# Designing a minibinder along a strand of TonB

The target is the energy transducer TonB from Paludibaculum, or possibly a single domain of it. Its binding site consists of beta strands and the loops around them, and the starting design is a minibinder of 63 residues.

Target sequence: MRIILPLFALLTWGNAASVQQPCKVGGDVSTPIPIVREEPVYTQAARAARINGTVFLTLVVDETGVPAQIKVERWQLKKKRGGKLVSDPMGLDQAAIGAVGQWRFRPARKDGQLVPVRAKVEITFRQ

Starting binder: QEKKFKFDGSISSKKAEEEIDSLDEDDEDFDKKVKEIVEKYSSKNGPIFYLKAGKNFIKIRFY

Predicted complex (target, then binder):
């Protein structure tokens, strides 16, 4: 007796509602347009520590204009102008994720069809 | 309070992006200099958007 039910059947079971592969912007693929954006909230901890600088994120704007796969890639934060970089984001990474998650876009189009596209986002926190 | 962000402008020029990326973010004229470059090289539909939210500065690049 051999059970050669393909591993592919399991894969189809587990992949419902997967995000399409994002299209590369350019040529016949339009750019999403930002329409609704929540302001990132400076955390009390970062404000008290006088931490300023930039959080770098990646995301996918899906076919409905909703950000998905939001990931903080890195940050460049410092305590003062010209100061050394600090390793502790003091919650600014989480504040950036929270704000971005509430953003909305007019989605990208390819040949009249709504398609997902990737974005790099830089949020510079300033006091 | 509800604050709608304002769409400050978008560009498609790599030269314009490089000019903005070379600016000192701690410069007191940073916002003014970015705005001048974005207005000079303005592109209607990105793929690079520059936005303000209060004092925060936002760059979105689609690729």
């Amino acid at each position: 007796m051999r059970i050669i039910l393909p591993l592919f059947a399991l894969l189809t079971w587990g992949n419902a509602a997967s995000v399409q592969q994002p299209c590369k912007v350019g040529g016949d693929v339009s750019t999403p347009i930002p329409i609704v954006r929540e302001e990132p909230v400076y955390t009390q901890a970062a404000r008290a520590a006088r931490i300023n600088g930039t959080v770098f994120l990646t995301l996918v704007v899906d076919e409905t204009g909703v950000p998905a796969q939001i990931k903080v890639e890195r940050w460049q934060l410092k305590k003062k102008r010209g100061g050394k970089l600090v390793s502790d984001p003091m919650g600014l990474d989480q504040a950036a994720i929270g704000a971005v998650g509430q953003w909305r876009f007019r989605p990208a189009r390819k040949d009249g069809q709504l398609v997902p596209v990737r974005a790099k986002v830089e949020i510079t926190f300033r006091q | 309070q509800e604050k709608k962000f304002k769409f400050d402008g978008s560009i498609s020029s790599k030269k314009a992006e490089e000019e903005i990326d070379s600016l000192d973010e701690d410069d007191e004229d940073f916002d003014k200099k970015v705005k001048e470059i974005v207005e000079k090289y303005s592109s209607k539909n990105g793929p690079i958007f520059y936005l303000k939210a209060g004092k925060n500065f936002i760059k979105i690049r689609f690729y």

The binder's third strand pairs with the target strand running from R118 to F125, making backbone hydrogen bonds to R118, K120, E122 and T124. Binder side chains also reach the target's aromatic W103 and F105, the stretch from T31 to P40, and charged residues such as R81 and R126.

All structures and outcomes here are model predictions, and none has been measured in an experiment. Each design applies one or more substitutions to the reference, meaning the best design so far.

## The paired strand

The first design makes F57N in the binder's third strand, where F57 shares a backbone hydrogen bond with target T124. It comes out far behind in the prediction. Asparagine keeps that bond, but the binder loop holding D24 and D26 loses salt bridges to target R81 and K78. Asparagine is generally a poor strand former, so it may support this part of the fold less well than phenylalanine.

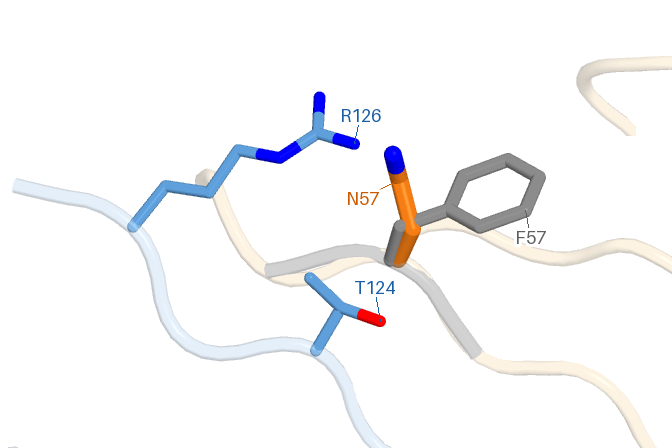
F57N beside target T124 and R126, with the old side chain in gray, the new one in orange and target residues in blue. Here and below, any dashes link polar atoms that lie close in one sampled model; the discussion ignores those that don't recur across predictions.

Two residues along, K59H replaces a lysine that meets target E122 through a backbone hydrogen bond, packing and a salt bridge. Predicted affinity decreases sharply. Histidine retains only the backbone bond, and the binder shifts on the target. A shorter, mostly neutral side chain is probably a poorer partner for the glutamate.

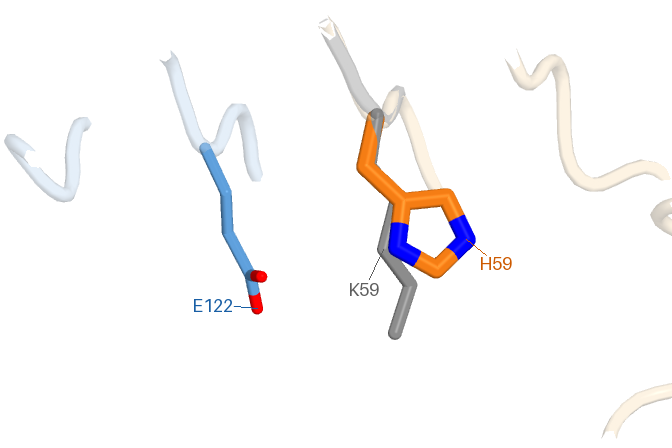
K59H next to target E122.

## The supporting strands and helix

K52L alters the binder's second strand, where the lysine only grazes target R37. This design comes out ahead in the prediction and becomes the reference, so L52 carries forward. Leucine itself just brushes target R126, while binder F57 now rests against target T124 and binder D26 trades its salt bridge from target K78 to R81. With so little direct contact, the benefit may come from how leucine settles the binder's sheet.

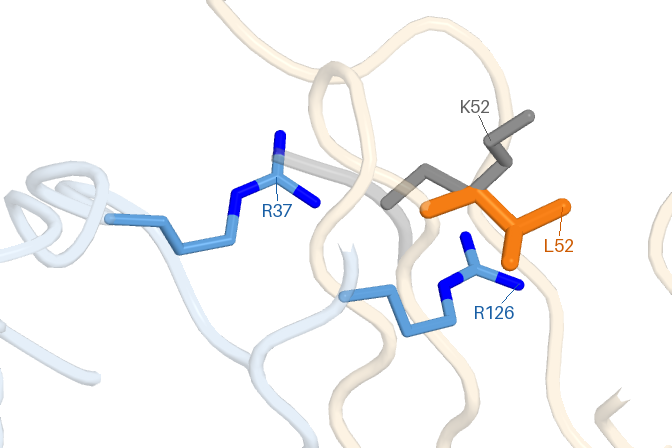
K52L with target R37 and R126.

In the first strand, F7D changes a phenylalanine that has no consistent contact with TonB. The result is much less likely to bind, by the model. Aspartate finds no partner either, and binder F5 and D8 lose their contacts with target R37. One plausible reading is that a charge here disturbs hydrophobic packing within the binder.

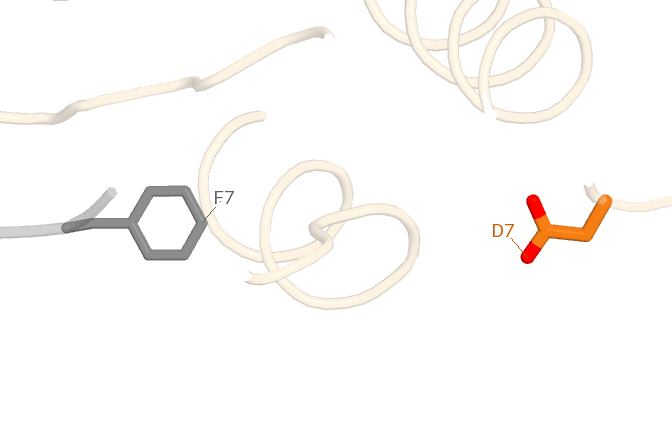
F7D, with the old binder overlaid on the new pose and no target residue near enough to draw.

E39K reverses a charge in the binder's second helix, at a position without a lasting target contact. Predicted affinity is essentially unchanged, and the reference keeps its glutamate. Lysine does not engage TonB either, which may be why both charges are tolerated.

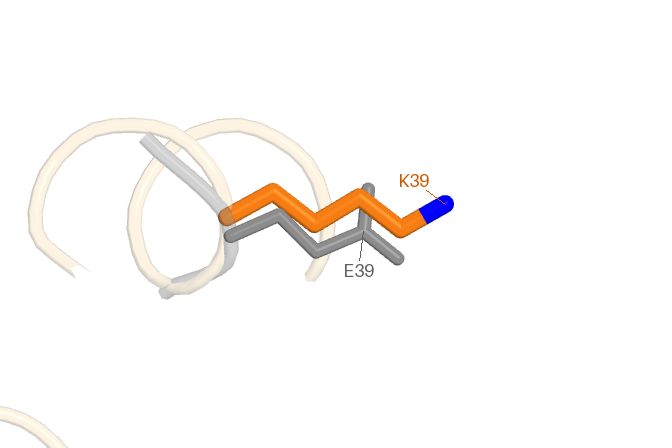
The binder's E39K substitution, with no target residue close enough to show.

Back in the second strand, F49Y adds a hydroxyl to a ring lying against target T31, I33 and P34. The design comes out about level in the prediction and is not kept. Of those partners, tyrosine holds on to P34 alone, suggesting that packing against T31 and I33 is dispensable here.

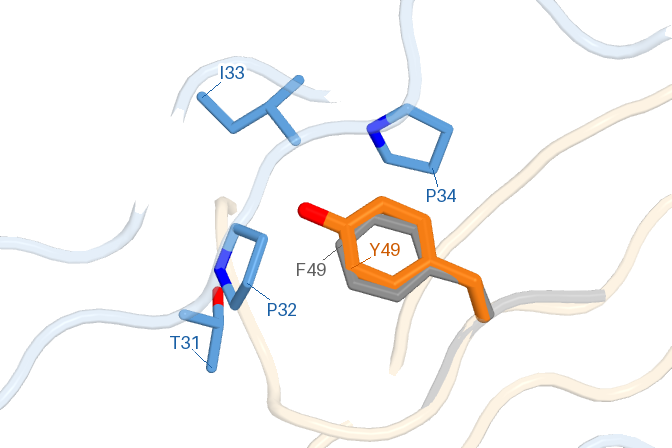
F49Y alongside target T31, P32, I33 and P34.

## Around target T124 and R126

The next design combines K4E, F57Q and I58V. In the reference, loop residue K4 forms a salt bridge with target E38. On the third strand, F57 bonds to and leans on target T124, while I58 nestles among target P40, W103 and I123. The combination is expected to be a much weaker binder.

E4 loses the salt bridge and only skims target R37, Q57 keeps just the backbone bond, and the smaller V58 reaches only W103. Lost charge pairing and thinner packing could both matter, but their effects cannot be separated.

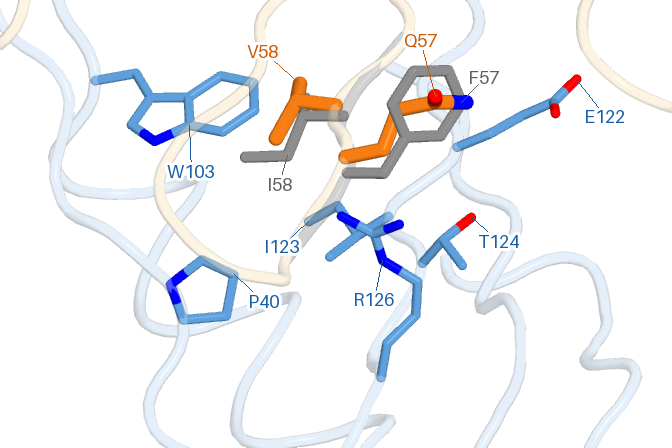
I58V and F57Q among target P40, W103, E122, I123, T124 and R126.

D31L, N56D and F57W also arrive together. Binder D31, in the second helix, has a salt bridge to target R126. On the third strand, N56 hydrogen bonds to the backbone of target P40, and F57 lies against target T124. By the score, this design is far inferior.

Tryptophan preserves the T124 contacts, but leucine hardly reaches R126. D56 now bonds to the backbone of R126 and sits near the negative charge of target E39. That repulsion and the missing salt bridge are plausible costs, though the bulky tryptophan may contribute too.

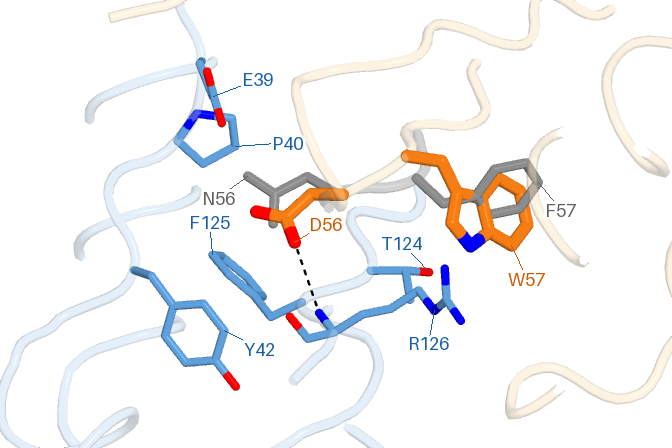
N56D and F57W with target E39, P40, Y42, T124, F125 and R126.

## Facing target T31 to P34

N45M changes a binder loop residue whose backbone hydrogen bonds to target T31. Predicted affinity decreases. Methionine keeps the bond, while binder F49 slips off target I33. The contacts offer no clear explanation, although asparagine may suit the loop's shape better.

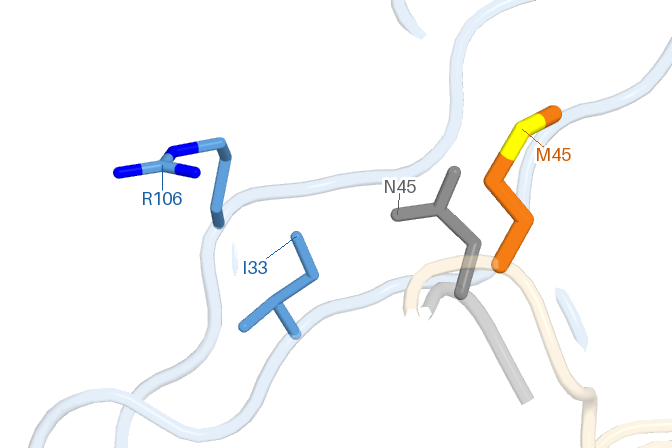
N45M shown with target I33 and R106.

F49I puts a branched aliphatic side chain in place of the second-strand ring that covers target T31, I33 and P34. The design falls far behind in the prediction. Isoleucine touches only P34, and binder N45 loses its bond to target T31. Tyrosine gave up the same packing without a clear penalty, so the trouble may instead be how isoleucine's branching near the backbone fits here.

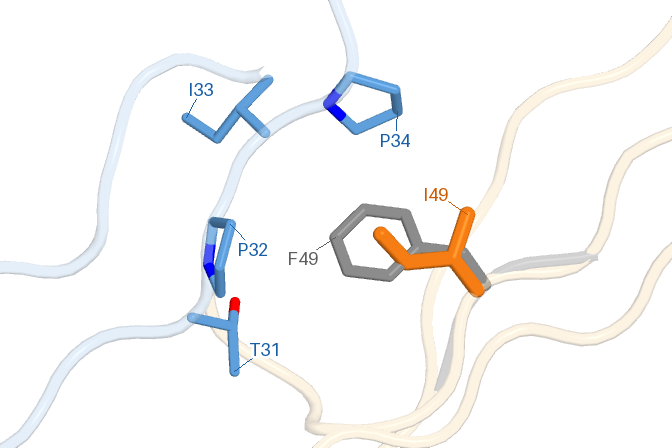
F49I beside the target stretch from T31 to P34.

## Along target R118 to E122

Y63H changes the end of the binder's third strand, where tyrosine pairs with the backbone of target R118 and lies across R118, A119 and K120. By the model, the design is about as likely to bind as the reference, which retains Y63. Histidine makes the same contacts, so a smaller ring appears sufficient.

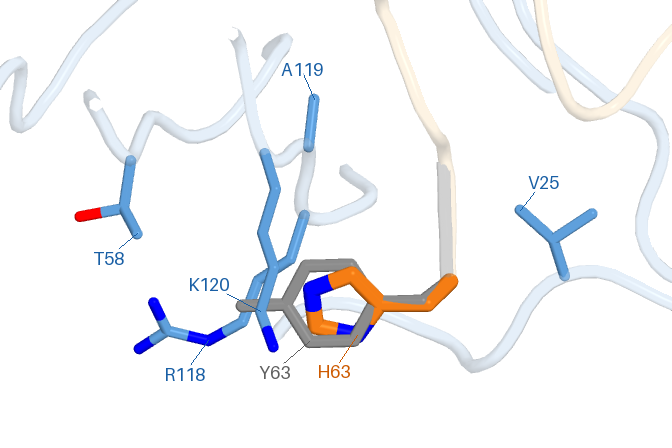
Y63H with target V25, T58, R118, A119 and K120.

K59I replaces the third-strand lysine that, in this reference, packs against target E122 and bonds to its backbone. Predicted affinity decreases steeply. Isoleucine keeps both interactions, and binder R61 even gains a salt bridge to E122, so the contacts do not explain the drop. Taken with K59H, it suggests a preference for a long, flexible, positive side chain here.

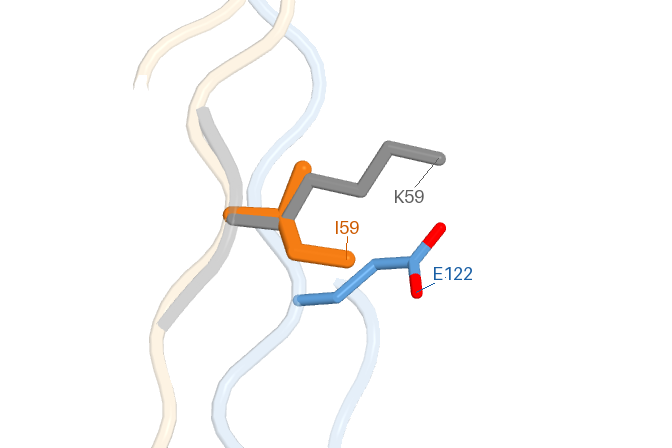
K59I opposite target E122.

## Across the sheet and its loops

D8Y, E25P and F49Q make up the next design. In the first strand, binder D8 has a salt bridge to target R37. Loop residue E25 scarcely meets target T124, and F49 in the second strand covers target T31, I33 and P34. The design is expected to be a stronger binder and becomes the reference, carrying all three substitutions forward with L52.

Y8 has no stable target contact. P25 sits against T124 and makes a backbone hydrogen bond to target R126, while Q49 hydrogen bonds to the backbone of target P32. Binder F7 also comes to rest on P34. Proline may stiffen its loop in a useful shape, and glutamine may replace packing with a polar bond, but no single substitution can take the credit.

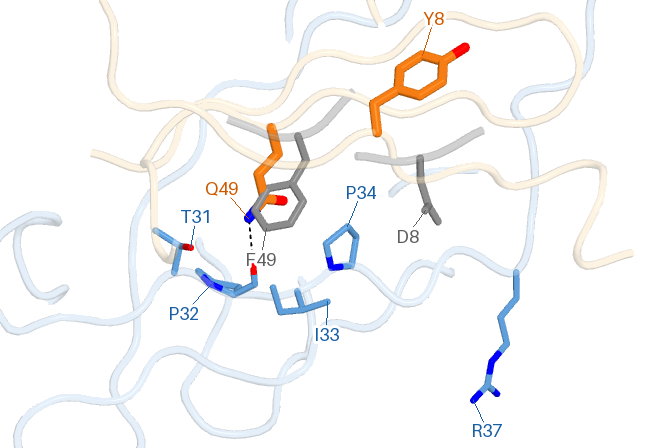
F49Q and D8Y near target T31 to P34 and R37.

Another combination brings D26E, F57Q and R61D. Binder loop residue D26 leans on target R81, while third-strand F57 and R61 pair with the backbones of target T124 and K120. This design is much less likely to bind, by the model.

All three positions keep those contacts, though binder F5, F7 and N56 lose packing against target V36, P34 and P40, respectively. The cause is unclear. Every design that replaces F57 fares poorly, but only F57N tests that position alone.

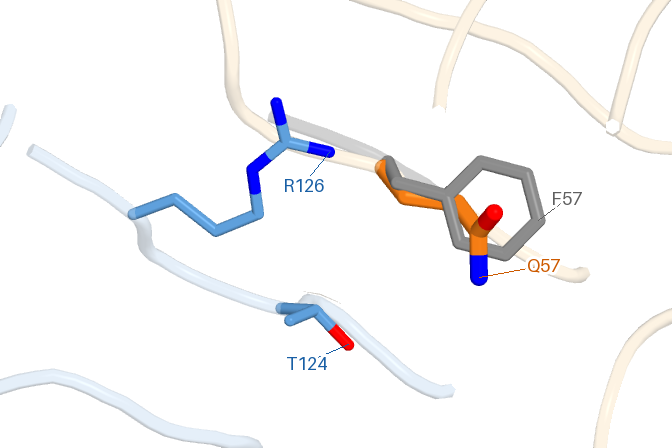
F57Q with target T124 and R126.

D24Q neutralizes a binder loop residue that forms a salt bridge with target R81. Predicted affinity holds roughly steady, and D24 stays in the reference. Glutamine has no regular target partner, but binder D27 picks up a salt bridge to R81. Neighboring acidic residues seem able to cover for one another.

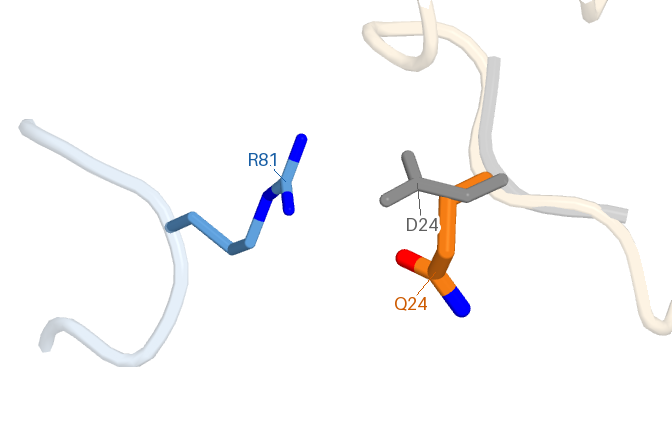
D24Q and target R81.

## Around target P34 and T31

F7M changes the first-strand phenylalanine that now rests on target P34. The design roughly ties with the reference in the prediction and is not adopted. Methionine makes only glancing contact with P34. Set beside F7D on an earlier reference, this suggests that hydrophobic character matters more here than the ring itself.

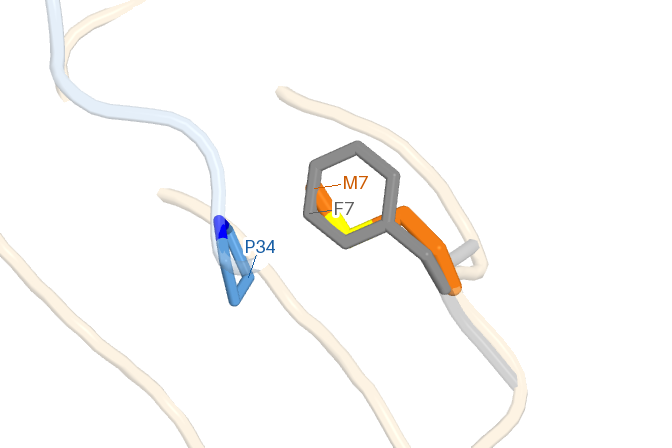
F7M next to target P34.

I60V trims a third-strand side chain that touches target P34 and V121. By the score, the two designs are about equal, so I60 remains. Valine keeps V121 and gives up P34. It is still hydrophobic and well suited to a strand, which probably makes the smaller size acceptable.

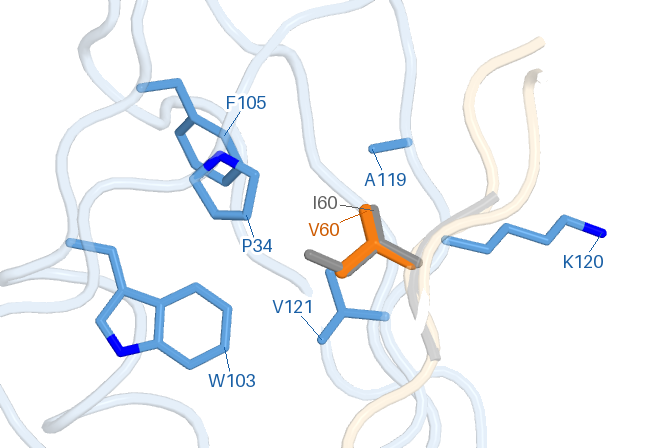
I60V among target P34, W103, F105, A119, K120 and V121.

G46L adds a side chain to a binder loop glycine that lightly brushes target T31. The design comes out behind in the prediction. Leucine's contact with T31 is just as faint, so the interface reveals little about the cause. The loop may depend on backbone angles that glycine adopts more easily.

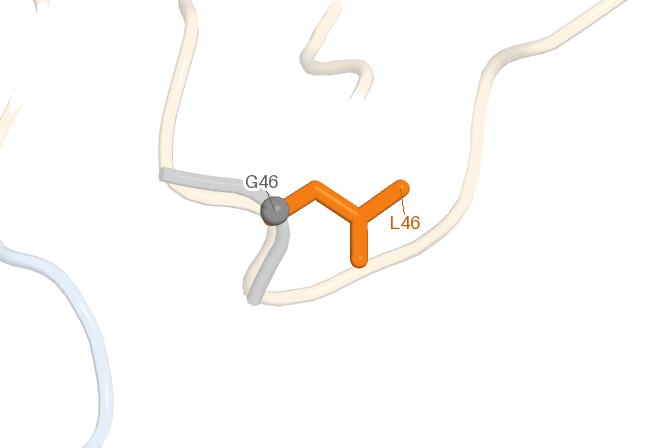
G46L, with no target residue near enough to appear.

## What TonB wants from a binder

The best design overall carries D8Y, E25P, F49Q and K52L. It comes out far ahead of the start in the prediction, and its interface is modelled with confidence.

Final binder: QEKKFKFYGSISSKKAEEEIDSLDPDDEDFDKKVKEIVEKYSSKNGPIQYLLAGKNFIKIRFY

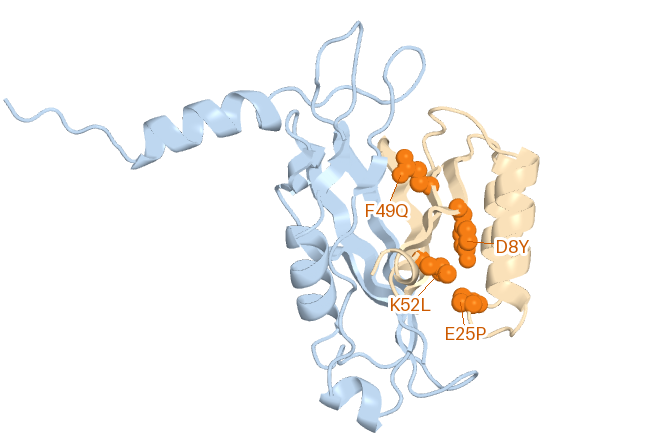
The whole final complex, with TonB in pale blue, the binder in pale orange and side chains that differ from the start as orange spheres.

The predictions favor a binder strand whose positions 57, 59, 61 and 63 pair with the backbones of target T124, E122, K120 and R118. Those bonds also survive in poorly rated designs, so side chains matter: phenylalanine is preferred at 57, and lysine at 59 beside the target's glutamate. Between them, hydrophobic I58, I60 and F62 cover target residues including W103, V121 and F105, although F62 is never varied. Valine is tolerated at 60, as is histidine at 63.

Around that strand, the model favors a hydrophobic residue at binder position 7, leucine at 52, and asparagine and glycine at 45 and 46. Proline at 25 and glutamine at 49 are favored as a set with tyrosine at 8. Acidic binder residues face target R81 and R126, with some freedom over which one meets R81.

The predictions argue against aspartate at binder position 7, isoleucine at 49, asparagine at 57, histidine or isoleucine at 59, and large hydrophobic side chains at 45 or 46. A negative charge near target E39 also looks unfavorable, though that evidence comes only from a design with several substitutions.